Researcher: The target is an iron-sulfur cluster biosynthesis family protein from Bacillaceae: MNIQITKSAFSELSNRSNTFLDNYLSLKYDIDGCGCVVSGVIHLVEVELTEIEESLVLAKSNLPNVKVVYERQYEWVYDDDMLIDYESKVNSFILKSSNQIFNPRMKFIQEG

The starting antibody Fv, numbered sequentially along each chain, is: VH: EVQLQQSGAELVRPGALVKLSCKASGFPLRASEIHWVKQRPEQGLELIGWILPLFDDLIYDPKFQDKASITADTSSNTAYLQLSSLTSEDTAVYYCARQKSVTNFYWGQGTTLTVSS VL: DIKMTQSPSSMSASLGESVTITCKASRDIENFLSWYQQKPWKSPKTLIYYTNKLKDGVPSRFSGSGSGQDYSLTISSLESDDTATYYCLQGLTVPYTFGSGTKLELK

Here is the predicted structure of the unmutated complex.
């Protein structure tokens, strides 16, 4: 997976977290309520170094200082070329590719 | 506490091979970028490359791709720099460094390598 | 590769003076620039990262500024402990590249 992080997304991450560059950003695919794997919701989660597991895959980021991981078992969810953007009008991150929008209101969650 | 403890000074002959070590404590090396930097007295600092062990992410500056081999042993929390076909140009101090954030590095104490016939 | 042009290569200054060291990148590095201090026989120490963020424990008389291709380190009210070589480092693209260094000596 290649992942592009826009300047607006980087700026907003920096505003919300003083630590995300020390840690990992994880795309976490949450299978909500129904138990149906094709209807999950993706969250952006800040994860500490001690919590990084071999079940995660490192994405190739446009910003080498920003480490992004995703769950190996859910690699089929994503496209090869992904983008994380931020829309200030709705105060939300956006996860998309050239083909589709994966989450137009992606939450950023900090694990302490 | 976070520390990088490097191996002791080396005096070696031209054409030899040497392996330098960098033991990390206070953080998991397996999830961390460990960089190697060369410093000659008159030439400043040069990045050799880095490793991110858990993901097998290994990068070299092209100048060092045929000179250097970077490895890690996650069970001992130790990174290694191997230098081959040594010449007088390889005489330098070699640092390992952990990248913490946007080019904010924590450095080991350095290992002096002297290549002398 | 991004080339970092650091100047001056050396300078002398008196206690209490203010000095400025500059780095110019061969292209826009989007504020991914840090400054290091290295004293003789010691490993480098981070002073400033991400252009103007002061590392904890570094005196406030050190400051960084810049954007795009042009960045500077300013040391105000020089002290004898500031005798060192200073390096910039770009961290936008691999391989990361250092400036050639600026040796600062006090008169």
């Amino acid at each position: 997976m290649n992942i592009q992080i826009t300047k607006s997304a980087f700026s907003e991450l920096s505003n919300r977290s003083n630590t995300f560059l020390d840690n990992y950003l994880s795309l976490k695919y949450d299978i909500d309520g129904c138990g149906c794997v094709v209807s999950g919701v993706i969250h952006l989660v800040e994860v500490e170094l001690t919590e990084i597991e071999e079940s995660l895959v490192l994405a190739k980021s446009n910003l080498p200082n920003v480490k992004v991981v995703y769950e190996r078992q859910y690699e089929w969810v994503y496209d090869d070329d992904m983008l994380i953007d931020y829309e200030s009008k709705v105060n939300s991150f956006i996860l998309k590719s050239s083909n589709q929008i994966f989450n137009p209101r992606m939450k950023f969650i900090q694990e302490g | 506490e976070v520390q990088l403890q490097q191996s002791g000074a080396e005096l070696v002959r031209p054409g030899a091979l040497v392996k330098l070590s960098c033991k990390a404590s206070g953080f998991p090396l397996r999830a961390s970028e460990i960089h190697w930097v060369k410093q000659r007295p008159e030439q400043g600092l040069e990045l050799i490359g880095w490793i991110l062990p858990l993901f097998d992410d290994l990068i070299y500056d092209p100048k060092f791709q045929d000179k250097a081999s970077i490895t890690a042993d996650t069970s001992s929390n130790t990174a290694y720099l191997q230098l081959s076909s040594l010449t007088s140009e390889d005489t330098a101090v070699y640092y390992c460094a952990r990248q913490k954030s946007v080019t904010n590095f924590y450095w080991g104490q350095g290992t002096t390598l002297t290549v002398s016939s | 590769d991004i080339k970092m042009t650091q100047s001056p290569s050396s300078m002398s200054a008196s206690l209490g003076e203010s000095v400025t060291i500059t780095c110019k990148a061969s292209r826009d590095i989007e504020n991914f620039l840090s400054w290091y201090q290295q004293k003789p026989w010691k490993s480098p120490k981070t002073l400033i990262y991400y252009t103007n963020k002061l590392k904890d424990g570094v005196p406030s008389r050190f400051s960084g500024s810049g954007s795009g291709q042009d960045y500077s380190l300013t040391i105000s009210s020089l002290e004898s402990d500031d005798t060192a070589t200073y390096y910039c480092l770009q961290g936008l693209t691999v391989p990361y590249t250092f400036g050639s260094g600026t040796k600062l000596e006090l008169k």

Modeller: All structures and outcomes here are predicted, not measured.

Researcher: The first round is heavy-chain Leu54→Asp/light-chain Leu92→Ile. Which binds more strongly, this variant or the starting design?

Modeller: The starting design is predicted to, by far. Heavy-chain Leu54 rests against target Ile52 and Glu54, while light-chain Leu92 grazes target Leu63 and Pro64. The variant has no reliable pose. Aspartate may repel target Glu54, but the edits come together, so neither can take the blame alone.

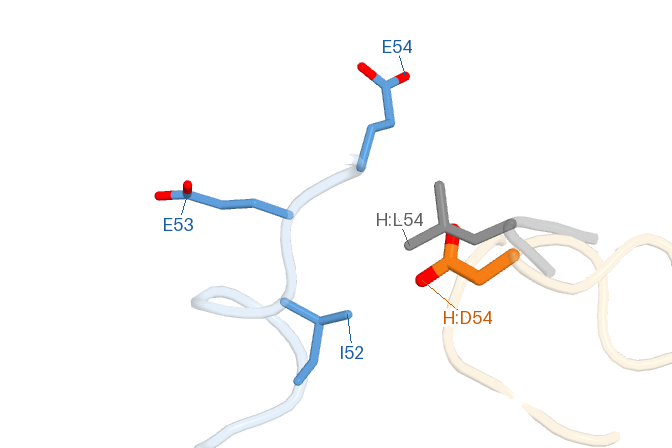
Heavy-chain Leu54→Asp, laid onto the earlier pose, near target Ile52, Glu53 and Glu54, with the old side chain gray, the new orange and target residues blue. Only one of the repeated predictions is pictured each time, with dashes for its possible hydrogen bonds; the description keeps to bonds found in a majority of the models.

Researcher: How does heavy-chain Ala31→Leu look for binding?

Modeller: Poor; predicted binding deteriorates sharply. This CDR-H1 alanine touches target Leu49, and its backbone hydrogen-bonds to target Tyr24. With leucine, the antibody cannot be placed confidently, which suggests there is little room here.

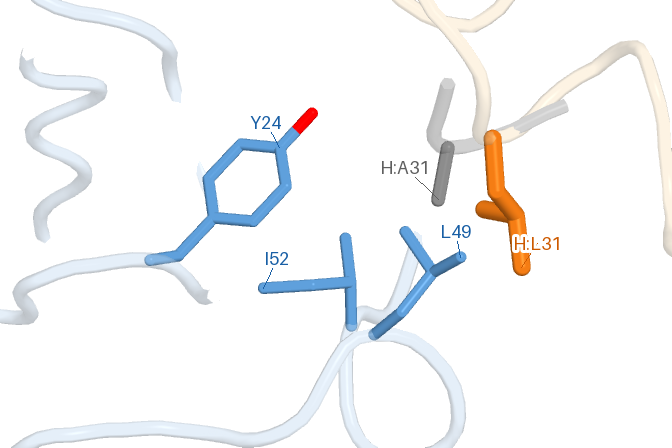
Heavy-chain Ala31→Leu with target Tyr24, Leu49 and Ile52.

Researcher: Is heavy-chain Val102→Ala an upgrade over the current lead?

Modeller: No, it is predicted to be a sideways move, so valine stays. In CDR-H3, valine leans on target Leu21, whereas alanine only brushes target Leu21 and Asn65. That packing seems to matter little in this design.

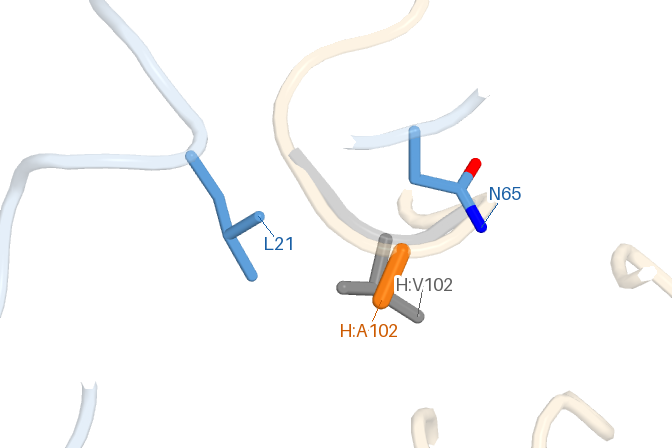
Heavy-chain Val102→Ala with target Leu21 and Asn65.

Researcher: Suppose light-chain Tyr50→Arg is introduced. Is binding predicted to drop?

Modeller: Yes, it is predicted to drop. The CDR-L2 tyrosine lies against target Phe10. Arginine meets target Leu21 instead, and heavy-chain Val102 picks up target Asn65. Those contacts apparently cannot replace the pairing of aromatic rings.

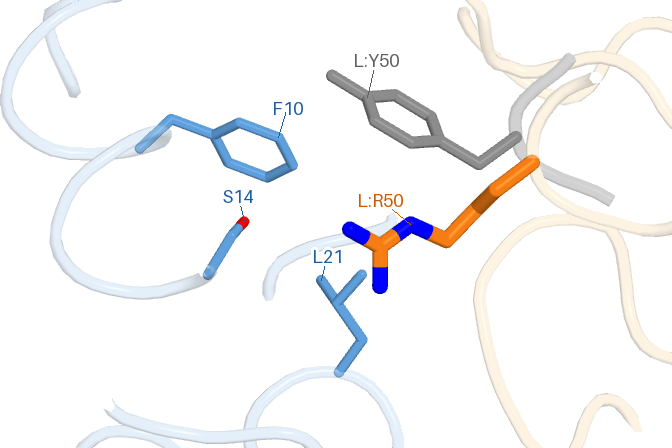
Light-chain Tyr50→Arg with target Phe10, Ser14 and Leu21.

Researcher: Rank heavy-chain Ala31→Phe against the current lead. Which binds more strongly?

Modeller: The lead is predicted to bind far more strongly. Alanine fits beside target Tyr24 and Leu49, but phenylalanine, like leucine, yields no trustworthy pose. Both results point to crowding.

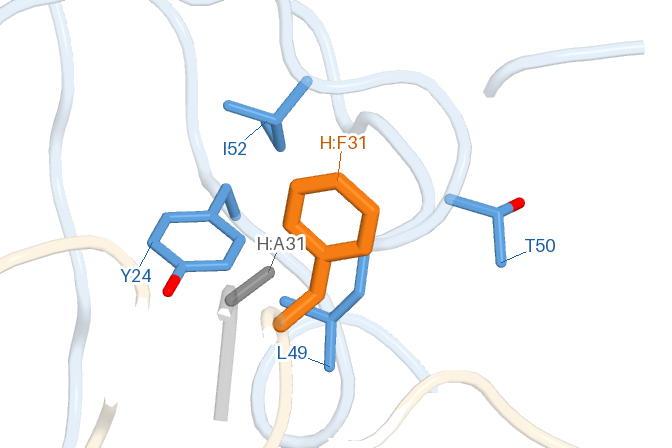
Heavy-chain Ala31→Phe with target Tyr24, Leu49, Thr50 and Ile52.

Researcher: How does light-chain Leu92→Val look?

Modeller: Unremarkable, with computed binding about unchanged. The CDR-L3 leucine skims target Leu63 and Pro64, and valine skims only the proline. There is probably little contact to lose.

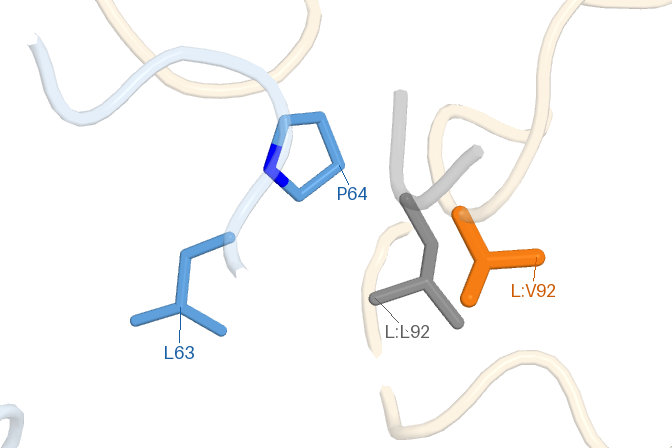
Light-chain Leu92→Val with target Leu63 and Pro64.

Researcher: Is light-chain Glu30→Asp/Phe32→Trp an upgrade?

Modeller: No, predicted binding is about the same. In CDR-L1, either acid at position 30 only just reaches target Lys7. The larger ring at 32 keeps target Phe10 and trades target Leu63 for Leu21 and Asn65, while heavy-chain Glu33 gains a salt bridge to target Lys67. The rearrangement brings no evident net benefit.

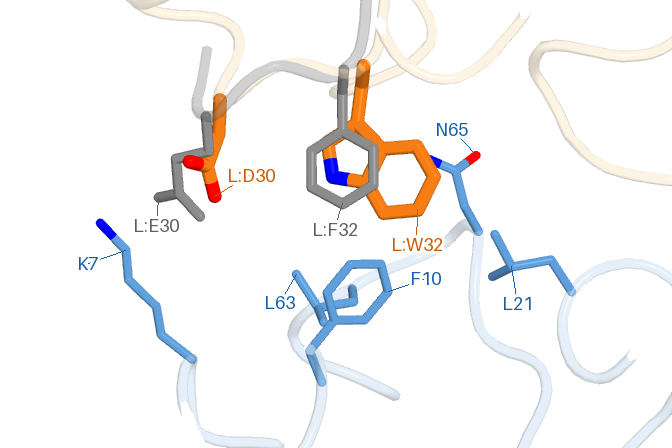
Light-chain Glu30→Asp/Phe32→Trp with target Lys7, Phe10, Leu21, Leu63 and Asn65.

Researcher: With light-chain Tyr96→Phe, is binding expected to drop?

Modeller: No, it is expected to stay roughly level, leaving the starting design as the current lead. Either ring in this CDR-L3 position sits against target Pro64, which light-chain Val94 also touches in the variant. The hydroxyl looks dispensable in this setting.

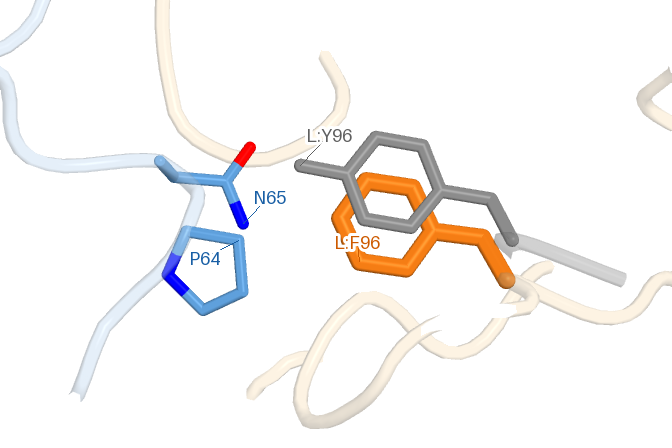
Light-chain Tyr96→Phe with target Pro64 and Asn65.

Researcher: Which binds more strongly, light-chain Gly91→Ser or the current lead?

Modeller: The variant is predicted to be far stronger and becomes the current lead. The glycine in CDR-L3 hydrogen-bonds to target Asn65 through its backbone. Serine keeps that bond and adds another through its hydroxyl, a good partner for an amide.

Elsewhere, heavy-chain Glu33 gains a salt bridge to target Lys67, and heavy-chain Ser101 hydrogen-bonds to target Asp22 and the Leu21 backbone. Heavy-chain Pro28 leaves target Leu49, and heavy-chain Arg30 and Ala31 lose their hydrogen bonds to target Ile52 and Tyr24. The gain may reflect this wider resettling as well as the new bond.

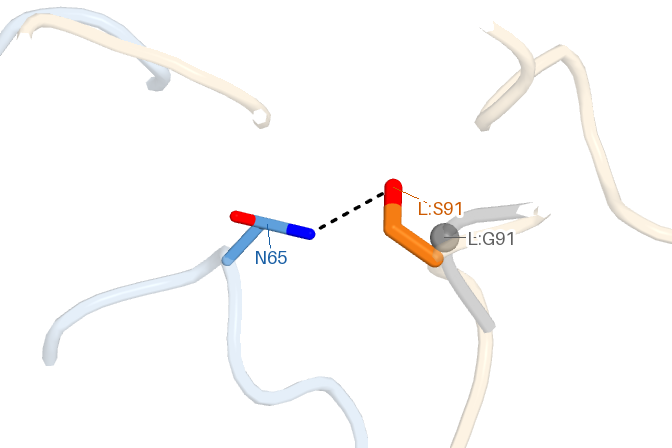
Light-chain Gly91→Ser with target Asn65.

Researcher: How does heavy-chain Val102→Ala look on this lead?

Modeller: Poor; modelled binding falls steeply. Valine now lies against target Leu21 and Asn65. Alanine loses the leucine, though it still touches the asparagine and forms a backbone hydrogen bond to it. The pose shifts: heavy-chain Ala31 regains target Tyr24, but the salt bridge to target Lys67 breaks and heavy-chain Phe55 loses target Leu56 and Val69. Valine seems to brace the arrangement that comes with light-chain Ser91, which would explain why a once harmless edit is now costly.

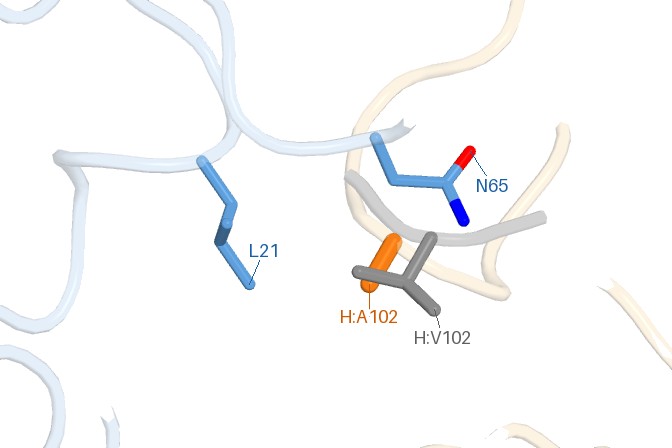
Heavy-chain Val102→Ala with target Leu21 and Asn65, the old binder laid onto the new pose.

Researcher: Is heavy-chain Phe55→Gln an upgrade?

Modeller: No, it is a large predicted downgrade. This CDR-H2 ring nestles among target Tyr24, Ile52, Leu56, Val57, Leu58 and Val69. With glutamine, no dependable pose emerges. A flexible polar side chain is probably a poor anchor in so hydrophobic a patch.

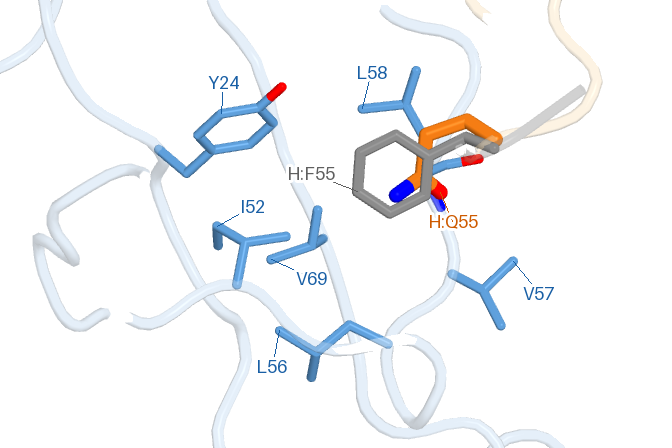
Heavy-chain Phe55→Gln, laid onto the earlier pose, among target Tyr24, Ile52, Leu56, Val57, Leu58 and Val69.

Researcher: Assume light-chain Glu30→Tyr/Ser91→Asn is introduced. Is binding predicted to drop?

Modeller: Yes, it is predicted to drop a long way. Tyrosine touches target Lys7 as glutamate does. Asparagine keeps the backbone bond to target Asn65 but lacks serine's side-chain bond. Heavy-chain Trp50 and light-chain Tyr96 lose target Pro64, although heavy-chain Arg30 and Ala31 recover their hydrogen bonds. Asparagine may be too bulky here, but this round cannot separate the edits.

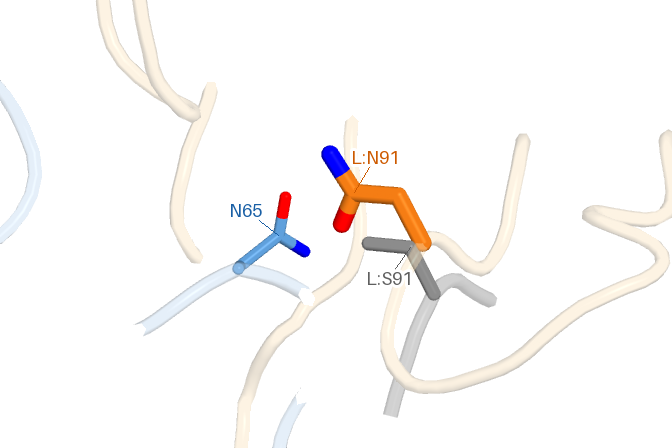
Light-chain Ser91→Asn with target Asn65.

Researcher: How does heavy-chain Leu54→Arg/light-chain Lys53→Arg rank against the current lead?

Modeller: The variant appears stronger in the predictions, and both edits carry forward. Heavy-chain Arg54 gives up leucine's contact with target Ile52 for a salt bridge to target Glu54 and a hydrogen bond to the target Glu53 backbone. In CDR-L2, light-chain Lys53 has no lasting contact, whereas arginine forms a salt bridge to target Asp22.

Light-chain Glu30 also gains target Phe10, while heavy-chain Phe55 and Ser101 shed some contact. Matching the target's acidic residues plausibly outweighs those losses, and fits the earlier result with heavy-chain Asp54, though neither arginine is tested alone.

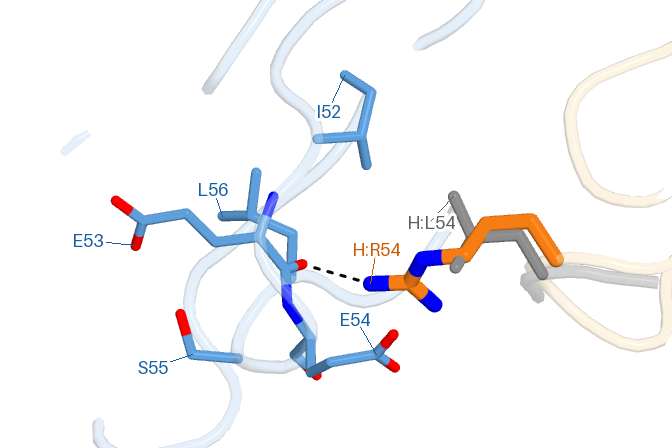
Heavy-chain Leu54→Arg with target Ile52, Glu53, Glu54, Ser55 and Leu56.

Researcher: How does light-chain Glu30→Leu look?

Modeller: Promising: predicted binding improves, making this the current lead. Both side chains lie against target Lys7 and Phe10, so the contacts alone don't explain it. Leucine may suit the aromatic ring and the lysine's hydrocarbon stem better than a carboxylate does.

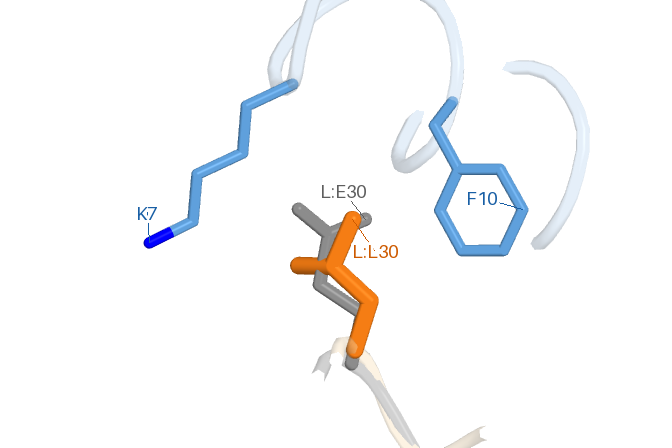
Light-chain Glu30→Leu with target Lys7 and Phe10.

Researcher: Is heavy-chain Val102→Tyr an upgrade?

Modeller: No, it is a predicted downgrade. Tyrosine keeps valine's contact with target Leu21 and also reaches target Asp22, hydrogen-bonding to its side chain and backbone. These added contacts don't account for the decline; accommodating the larger ring may cost more than they return.

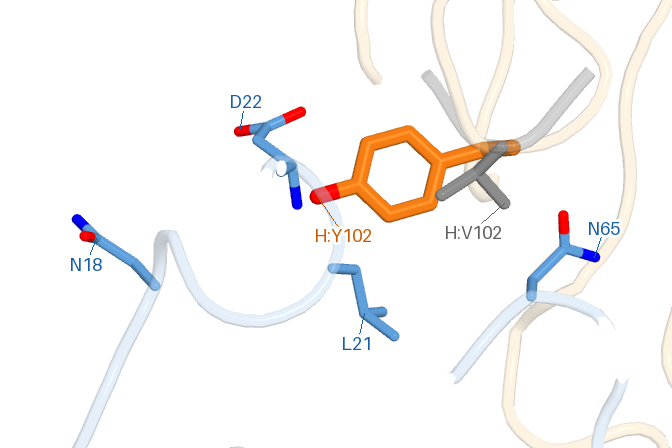
Heavy-chain Val102→Tyr with target Asn18, Leu21, Asp22 and Asn65.

Researcher: Which design is best overall?

Modeller: The one with heavy-chain Leu54→Arg and light-chain Glu30→Leu/Lys53→Arg/Gly91→Ser. Its interface is modelled confidently, and it is predicted to bind far better than the start: VH: EVQLQQSGAELVRPGALVKLSCKASGFPLRASEIHWVKQRPEQGLELIGWILPRFDDLIYDPKFQDKASITADTSSNTAYLQLSSLTSEDTAVYYCARQKSVTNFYWGQGTTLTVSS VL: DIKMTQSPSSMSASLGESVTITCKASRDILNFLSWYQQKPWKSPKTLIYYTNRLKDGVPSRFSGSGSGQDYSLTISSLESDDTATYYCLQSLTVPYTFGSGTKLELK

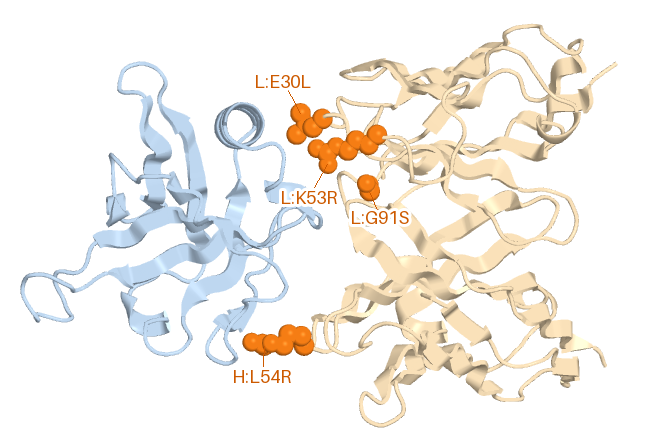
The final complex, with the target pale blue, the binder pale orange and side chains that differ from the start as orange spheres.

Researcher: What does this target want from a binder?

Modeller: The predictions favor phenylalanine at heavy-chain 55, in the hydrophobic patch around target Tyr24 and Leu58, and a small hydrogen-bonding serine at light-chain 91, facing target Asn65. With that serine present, they prefer a medium-sized valine at heavy-chain 102 against target Leu21. Around target Phe10 and Leu21, they favor leucine at light-chain 30 and tyrosine at light-chain 50. Arginines at heavy-chain 54 and light-chain 53 are favored as a pair, opposite target Glu54 and Asp22.

They argue against bulk at heavy-chain 31, glutamine at heavy-chain 55, arginine at light-chain 50, and alanine or tyrosine at heavy-chain 102 alongside light-chain Ser91. Aspartate at heavy-chain 54 and asparagine at light-chain 91 are also suspect, though each appears only with another edit. Conservative swaps at light-chain 92 and 96 look neutral in the starting design, but tolerance can change when the interface does.